A phenylalanine in a loop between two strands marks this site on the target, a bacterial Ig-like domain-containing protein from Brevibacillus reuszeri. The binder is a 125-residue nanobody, numbered sequentially along its chain rather than by an antibody scheme. All structures and binding effects here are model predictions, and experiments might show something different.

Target sequence: MKMEKMLVTMLLATILTMGCSNPEPPALTNPSTYGELPSKGTEQDLQVEMSMPKKNYAAGTEKVSIEVKNHGSVQLLYGLAYQVEKREQGTWYAVPFQPNTAFVDIGIIVEPNHIRDEEMNLKMLDYPMTNGEYRIIKSFYLKGRELTLATYFTIGGETNANP

Starting nanobody: EVQLLESGGGLVQPGGSLRLSCAASGRTSSLVATGWFRQAPGKGREFVATINLMYGSTYYGDSVKGRFTISRDNSKNTAYLQMNSLRAEDTAVYYCAATTRRGPSITRPEDYDYWGQGTQVTVSS

This is the structural model for those sequences.
């Protein structure tokens, strides 16, 4: 009776200690060179907004979608390239792309009062997209000037969007 | 002030490989991207490749896609151009370039603020 109970207890303890644990993901080491980034930028003739229709994604999500809205009176110019950052302990960090990730060098024009949808493939990132707060960063060309905006989302939890 | 120093050029047979290095020194913290241009005799500078130093995204000229790979080592402030399947048409002086500009176009020489002195690559039988 005691020996049989000890064997069962040892089996249960062995089973419990044999839990599968994944390797811890690599730490992100490059703090953002951006400060806070707005989701909406306004100049005299241009008014641009980046947003996400869905702000909360499940773990393992491979794609996210953004909207680029031209609320202004002039054409908006931008490219396909984007950056992703993750918030760690109050600081934003760069999420690197997979090695040899290349963007096509094309210009996108959004007419006044038009919206463009874009889909981002998170598999292009060299990071396991763990639970947390993230932002998508894009730059927009405005007659020789650059406007940088972000839109915010979460993986595995509620959205903690800034602005 | 930023200084760029290329290395790794030389003579190679067609079908061979070379690896170029671009070491950056000085006030490098403001650099956004590092890239390579090349200039064959009698021609203008041709865009080869560029890499974003923070996020690692890349762009390639059409003539080198699939054969050349750009990479970086941030701990050494160095970018690399791995050139495979080299052809006679790849013979040129290769220039490293770097920029502080975040604009959408980084494929023209005028998008780059800093330049190295160049390294010769010769592909010949």

That phenylalanine is the target's Phe97. At the start, the binder's Tyr55 and Ser57 in CDR2 lie against it, Thr58 pairs its backbone with the target's Thr101 and Phe103, and CDR3 reaches the target's Tyr34, Tyr141 and Glu146. Each round makes substitutions in the parent sequence, the best design up to that point.

As a result of G56N in CDR2 and P104V in CDR3, predicted affinity increases. The binder's Gly56 only grazes the target's Phe97 and Thr101, whereas Asn56 hydrogen-bonds to the Phe97 backbone. Pro104 rests on the target's Tyr141, but valine settles among Ala81, Tyr82, Gln83, Lys138 and Ser139, and the neighboring binder Gly103 gains a backbone hydrogen bond to Gln83. Either substitution could account for the gain, and both enter the parent sequence.

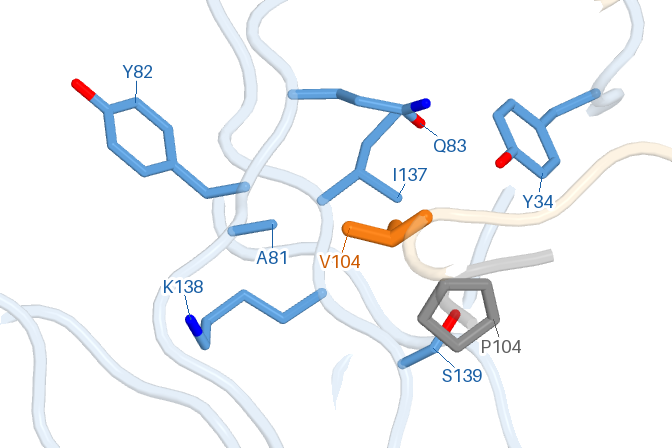
P104V near target Ala81, Gln83 and Ser139, with the old binder laid onto the new pose, the old side chain gray, the new one orange and target residues blue. These views use one predicted model apiece and draw its polar contacts as dashes; the text follows the consensus of the predictions, so the two can differ.

In the G103S variant, modelled recognition of the target is about the same. Serine keeps this CDR3 position's backbone bond to the target's Gln83 and adds a hydrogen bond to Glu146. The extra bond may do little more than replace one with water. The parent sequence keeps glycine.

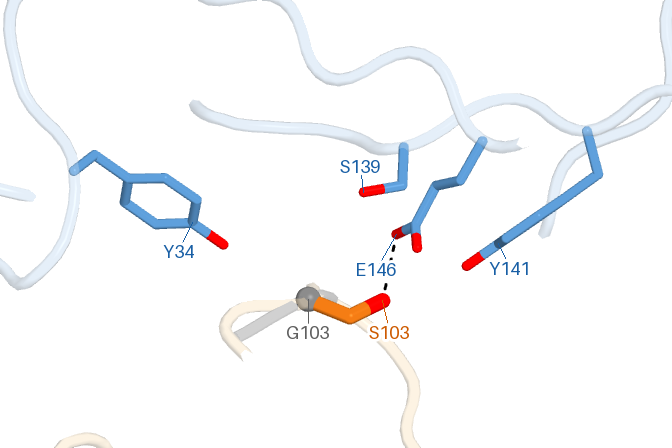
G103S with target Tyr34, Ser139, Tyr141 and Glu146.

The predicted effect of N52T, S57A and T107R on binding is severely detrimental, and no reliable complex emerges. In the parent sequence, Ser57 lies against the target's Phe97 and Phe103, Asn52 just brushes Gln83, and Thr107 in CDR3 has no consistent partner. Losing the serine hydroxyl or adding a bulky arginine could disturb the fit, but the causes cannot be separated. All three are dropped.

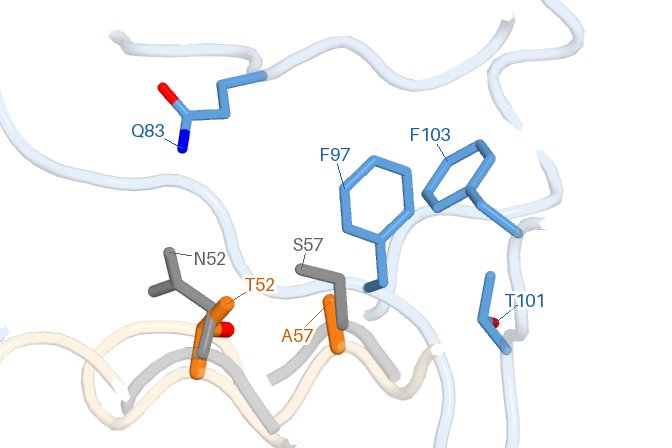
S57A and N52T laid onto the earlier pose, near target Gln83, Phe97 and Phe103.

With R102S and V104Y in CDR3, expected affinity falls sharply, and the binder's placement becomes uncertain. Arg102 had packed against the target's Thr33 and Tyr34 and bonded to the Thr33 backbone, probably beyond a serine's reach. Tyrosine may also be too large for the space valine fills beside the target's Gln83. Neither is kept.

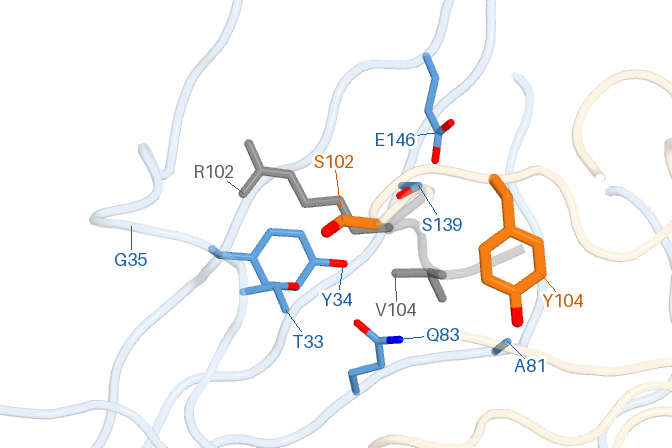
V104Y and R102S laid onto the earlier pose, near target Thr33, Tyr34, Gln83 and Ser139.

In the variant with M54I and T58K, both in CDR2, predicted recognition is better. Met54 touches the target's Asn30, Ser32, Thr33 and Ala94, while isoleucine retains only packing on Asn30. Lys58 gives up threonine's bonds to the target's Thr101 but keeps the backbone pairing with Phe103, lies along Ala102 and bonds to the Pro99 backbone. The binder's framework Tyr60 now pairs with the backbone of the target's Asp105, and its Ser105 bonds to Tyr141. The longer strand-like pairing may explain the gain, and both substitutions are carried forward.

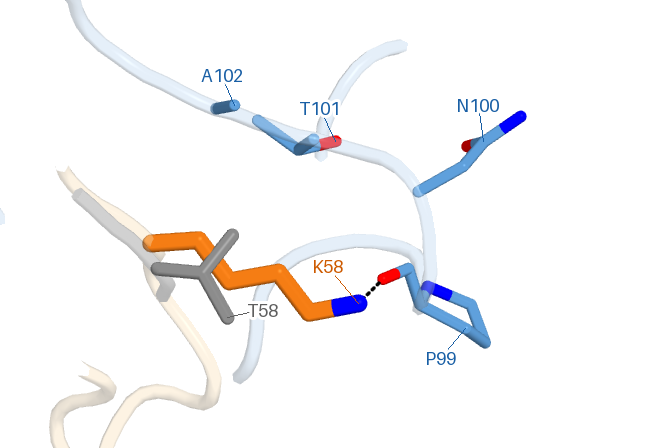
T58K with target Pro99, Asn100, Thr101 and Ala102.

The computed effect of Y55L and T107R on binding is strongly unfavorable, leaving no dependable pose. The binder's Tyr55 packs against the target's Gln83, Glu85, Ala94 and Phe97, hydrogen-bonds to Glu85 and pairs backbones with Phe97. Leucine has neither its flat ring nor its hydroxyl. Thr107, by now bonded to the target's Asp105, is lost too, so the cause may be shared. The parent sequence stands.

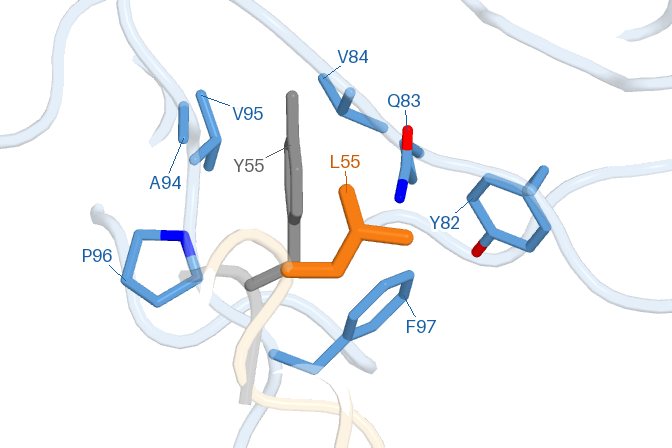
Y55L laid onto the earlier pose, among target Gln83, Ala94 and Phe97.

As a result of Y55K and R102N, predicted affinity drops steeply, and the model cannot place the binder with confidence. Lysine could in principle pair with the target's Glu85, but a flexible chain is probably a poor stand-in for a ring against Ala94 and Phe97. Asparagine also shortens the CDR3 side chain that rested on the target's Thr33. Both are discarded.

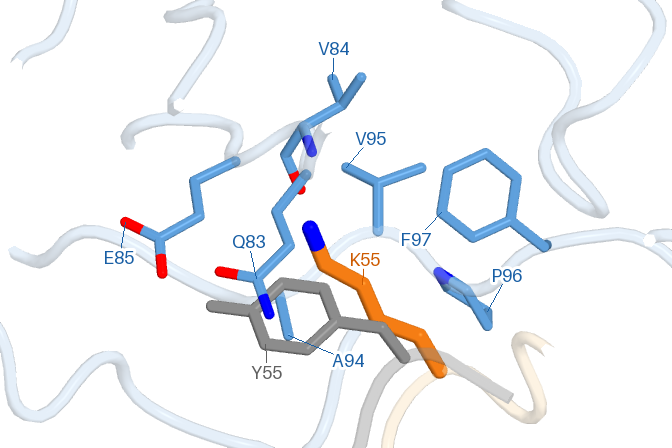
Y55K laid onto the earlier pose, among target Glu85, Ala94 and Phe97.

In the variant with R102H and V104H, modelled recognition is much poorer. His102 keeps arginine's packing on the target's Thr33 and adds a hydrogen bond there. His104, however, leaves valine's seat among the target's Ala81 to Gln83 and Ile137 to Ser139, and merely skims Tyr141 and Glu146. The binder also loses its contacts from Gly103 to Gln83, Ser105 to Tyr141 and Ile54 to Asn30. This suggests that the polar ring fits badly at 104, and the pair is set aside.

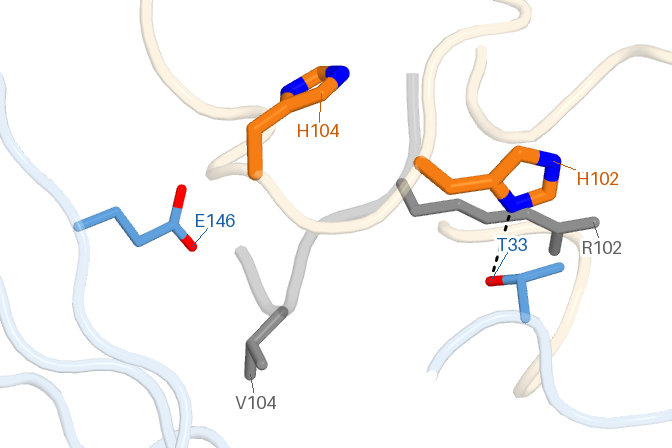
V104H and R102H near target Thr33 and Glu146, with the old binder laid onto the new pose.

The effect of N52D on predicted binding is favorable. This CDR2 residue is only in glancing contact with the target's Gln83, before and after, so its own contacts do not explain the gain. Elsewhere, the binder's Asp62 meets the target's Val104 and Arg102 bonds to the Pro31 backbone, while Ser105 loses its bond to Tyr141. The new charge may subtly reposition the loops. Asp52 joins the parent sequence.

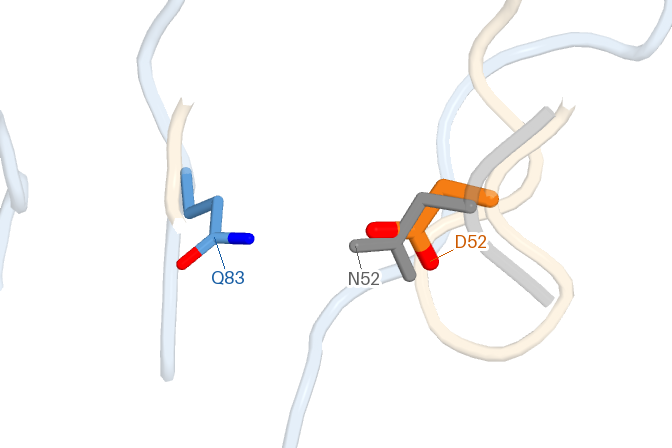
N52D beside target Gln83.

With Y55T, S57T and Y59R together in CDR2, computed affinity decreases greatly, and no credible pose remains. Threonine at 55 is probably too short to span the target's Glu85 and Phe97. Thr57 adds a methyl group where serine sat against Phe97 and Phe103, and Arg59 puts a charge where tyrosine covered the nonpolar Ala81 and Phe103. Any of these could hurt, and none is retained.

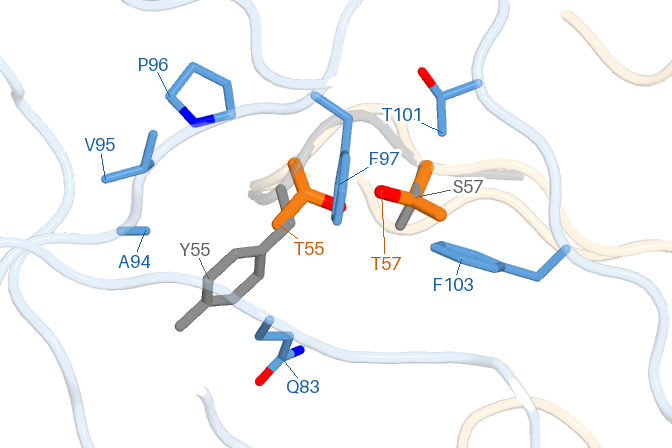
Y55T and S57T laid onto the earlier pose, near target Ala94, Phe97 and Phe103.

In the variant with V104L and R108Y, both in CDR3, expected recognition is far poorer. Leucine keeps most of valine's packing but loses the target's Ala81, and the binder's backbone bond from Gly103 to Gln83 disappears, as does the bond from Arg102 to Pro31. Arg108 had lain against the target's Tyr141 and formed a salt bridge with Glu146, whereas tyrosine finds no lasting contact. The lost charge pair, a loop displaced by leucine, or both may be responsible. The parent sequence is unchanged.

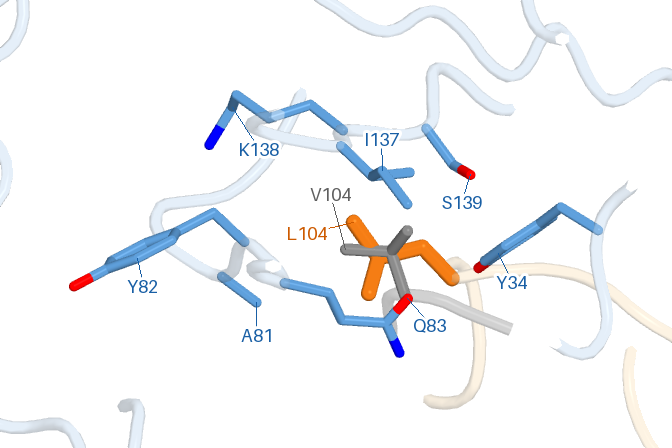
V104L among target Ala81, Tyr82, Gln83, Ile137, Lys138 and Ser139.

The predicted effect of N56K and S105T on binding is roughly neutral. Lys56 trades asparagine's bond to the target's Phe97 backbone for packing on Pro96, which suggests that the bond is replaceable. At 105 in CDR3, threonine, like serine, only skirts the target's Asp105 and Tyr141. Neither is adopted.

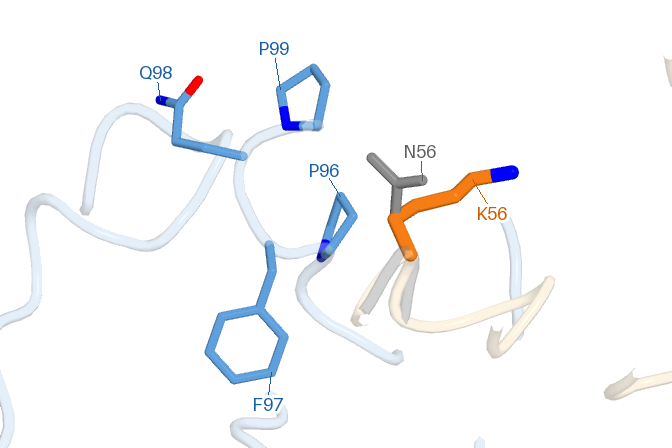
N56K beside target Pro96, Phe97, Gln98 and Pro99.

As a result of G103S, I106F and D111L in CDR3, modelled affinity increases. Ser103 again bonds to the target's Glu146, Phe106 stays as free of stable contact as isoleucine, and Leu111 comes just within reach of Glu146, where aspartate had no steady partner. The binder's Asp52 gains a hydrogen bond to Gln83, Arg102 moves from Pro31 and Thr33 to Tyr34, and Thr107 loses its bond to Asp105. Since G103S alone was neutral in an earlier parent, the gain may come from reshaping the loop or removing a negative charge near Glu146. All three pass into the parent sequence.

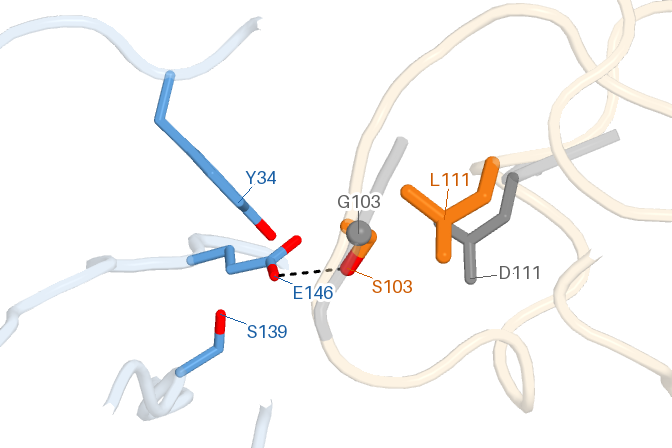
G103S and D111L near target Tyr34, Ser139 and Glu146.

In the variant with I54Q and N56Y, predicted recognition is poorer. Isoleucine's packing on the target's Asn30 gives way to faint glutamine contacts with Asn30, Pro31, Thr33 and Ala94. Tyr56 swaps the Phe97 backbone bond for packing on Pro96, and the binder's Lys58 regains a bond to the Pro99 backbone. Lysine made the same swap at 56 without evident cost, so looser packing at 54 or the bulk of tyrosine is a likelier cause. Both are left behind.

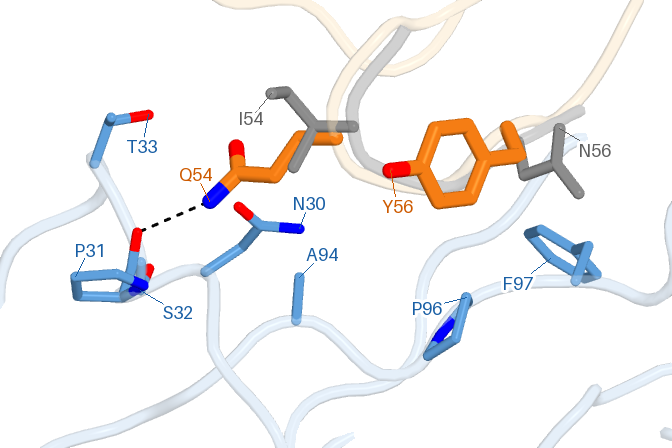
N56Y and I54Q near target Asn30, Ala94, Pro96 and Phe97.

The computed effect of Y55W and S105V on binding is highly detrimental, with no trustworthy pose. Tryptophan is aromatic, but it is wider than tyrosine and lacks a hydroxyl to offer the target's Glu85. The binder's Ser105 makes only marginal contact with Ala81 and Tyr141, so suspicion falls mainly on position 55, though it is not tested alone. The parent sequence stays.

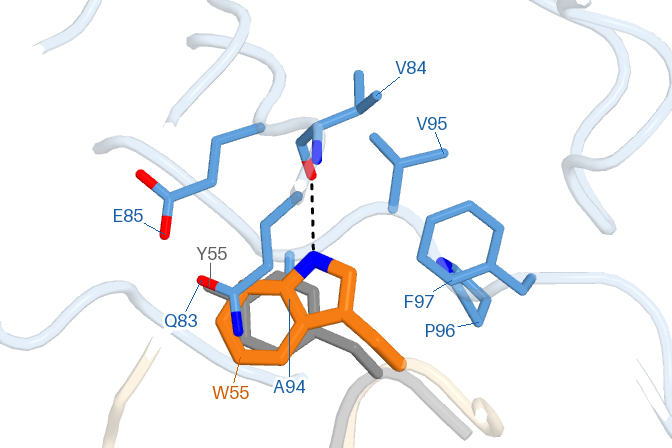
Y55W laid onto the earlier pose, among target Gln83, Glu85, Ala94 and Phe97.

With D52L and Y55Q, expected affinity decreases drastically, and the complex is no longer confidently modelled. Leucine cannot make aspartate's hydrogen bond to the target's Gln83. Glutamine can donate hydrogen bonds, but offers no ring to pack against Ala94 and Phe97. Neither is taken forward.

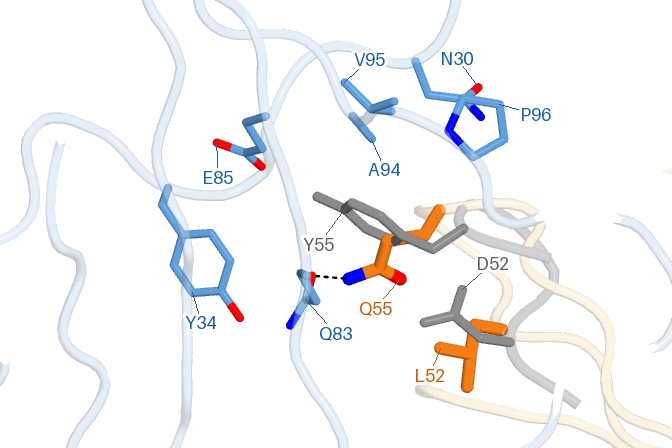
Y55Q and D52L laid onto the earlier pose, near target Gln83, Glu85 and Ala94.

The best design overall carries N52D, M54I, G56N, T58K, G103S, P104V, I106F and D111L. It is predicted to bind far better than the starting nanobody, with a confidently modelled interface.

Final sequence: EVQLLESGGGLVQPGGSLRLSCAASGRTSSLVATGWFRQAPGKGREFVATIDLIYNSKYYGDSVKGRFTISRDNSKNTAYLQMNSLRAEDTAVYYCAATTRRSVSFTRPELYDYWGQGTQVTVSS

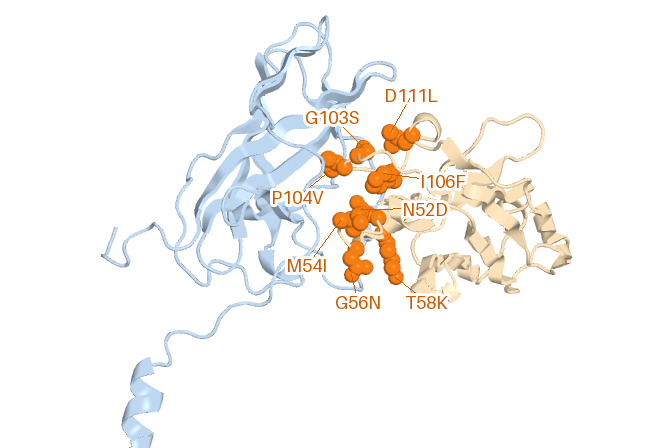
The final complex, with the target pale blue, the binder pale orange and side chains that differ from the start as orange spheres.

Against this target, the predictions favor tyrosine at binder position 55, with its ring against the target's Ala94 and Phe97 and a hydrogen bond to Glu85. Every variant replacing it loses a reliable pose, although each carries other substitutions too. Binder positions 58 and 60 extend the interface through backbone pairing with the target's Thr101, Phe103 and Asp105, while a small Ser57 and an aromatic Tyr59 cover Phe103. Aspartate at 52, near the target's Gln83, is the only gain traced to a single substitution. Isoleucine suits 54, and 56 appears to accept asparagine or lysine.

In CDR3, the predictions favor a compact, nonpolar valine at 104, seated among the target's Ala81 to Gln83 and Ile137 to Ser139. They also favor glycine or serine at 103 with its backbone bonded to Gln83, arginine at 102 against Tyr34, and arginine at 108 paired with Glu146. On the evidence of combined substitutions, they argue against larger side chains at 104, short ones at 102, arginine at 107, loss of the positive charge at 108 and, most consistently, giving up Tyr55.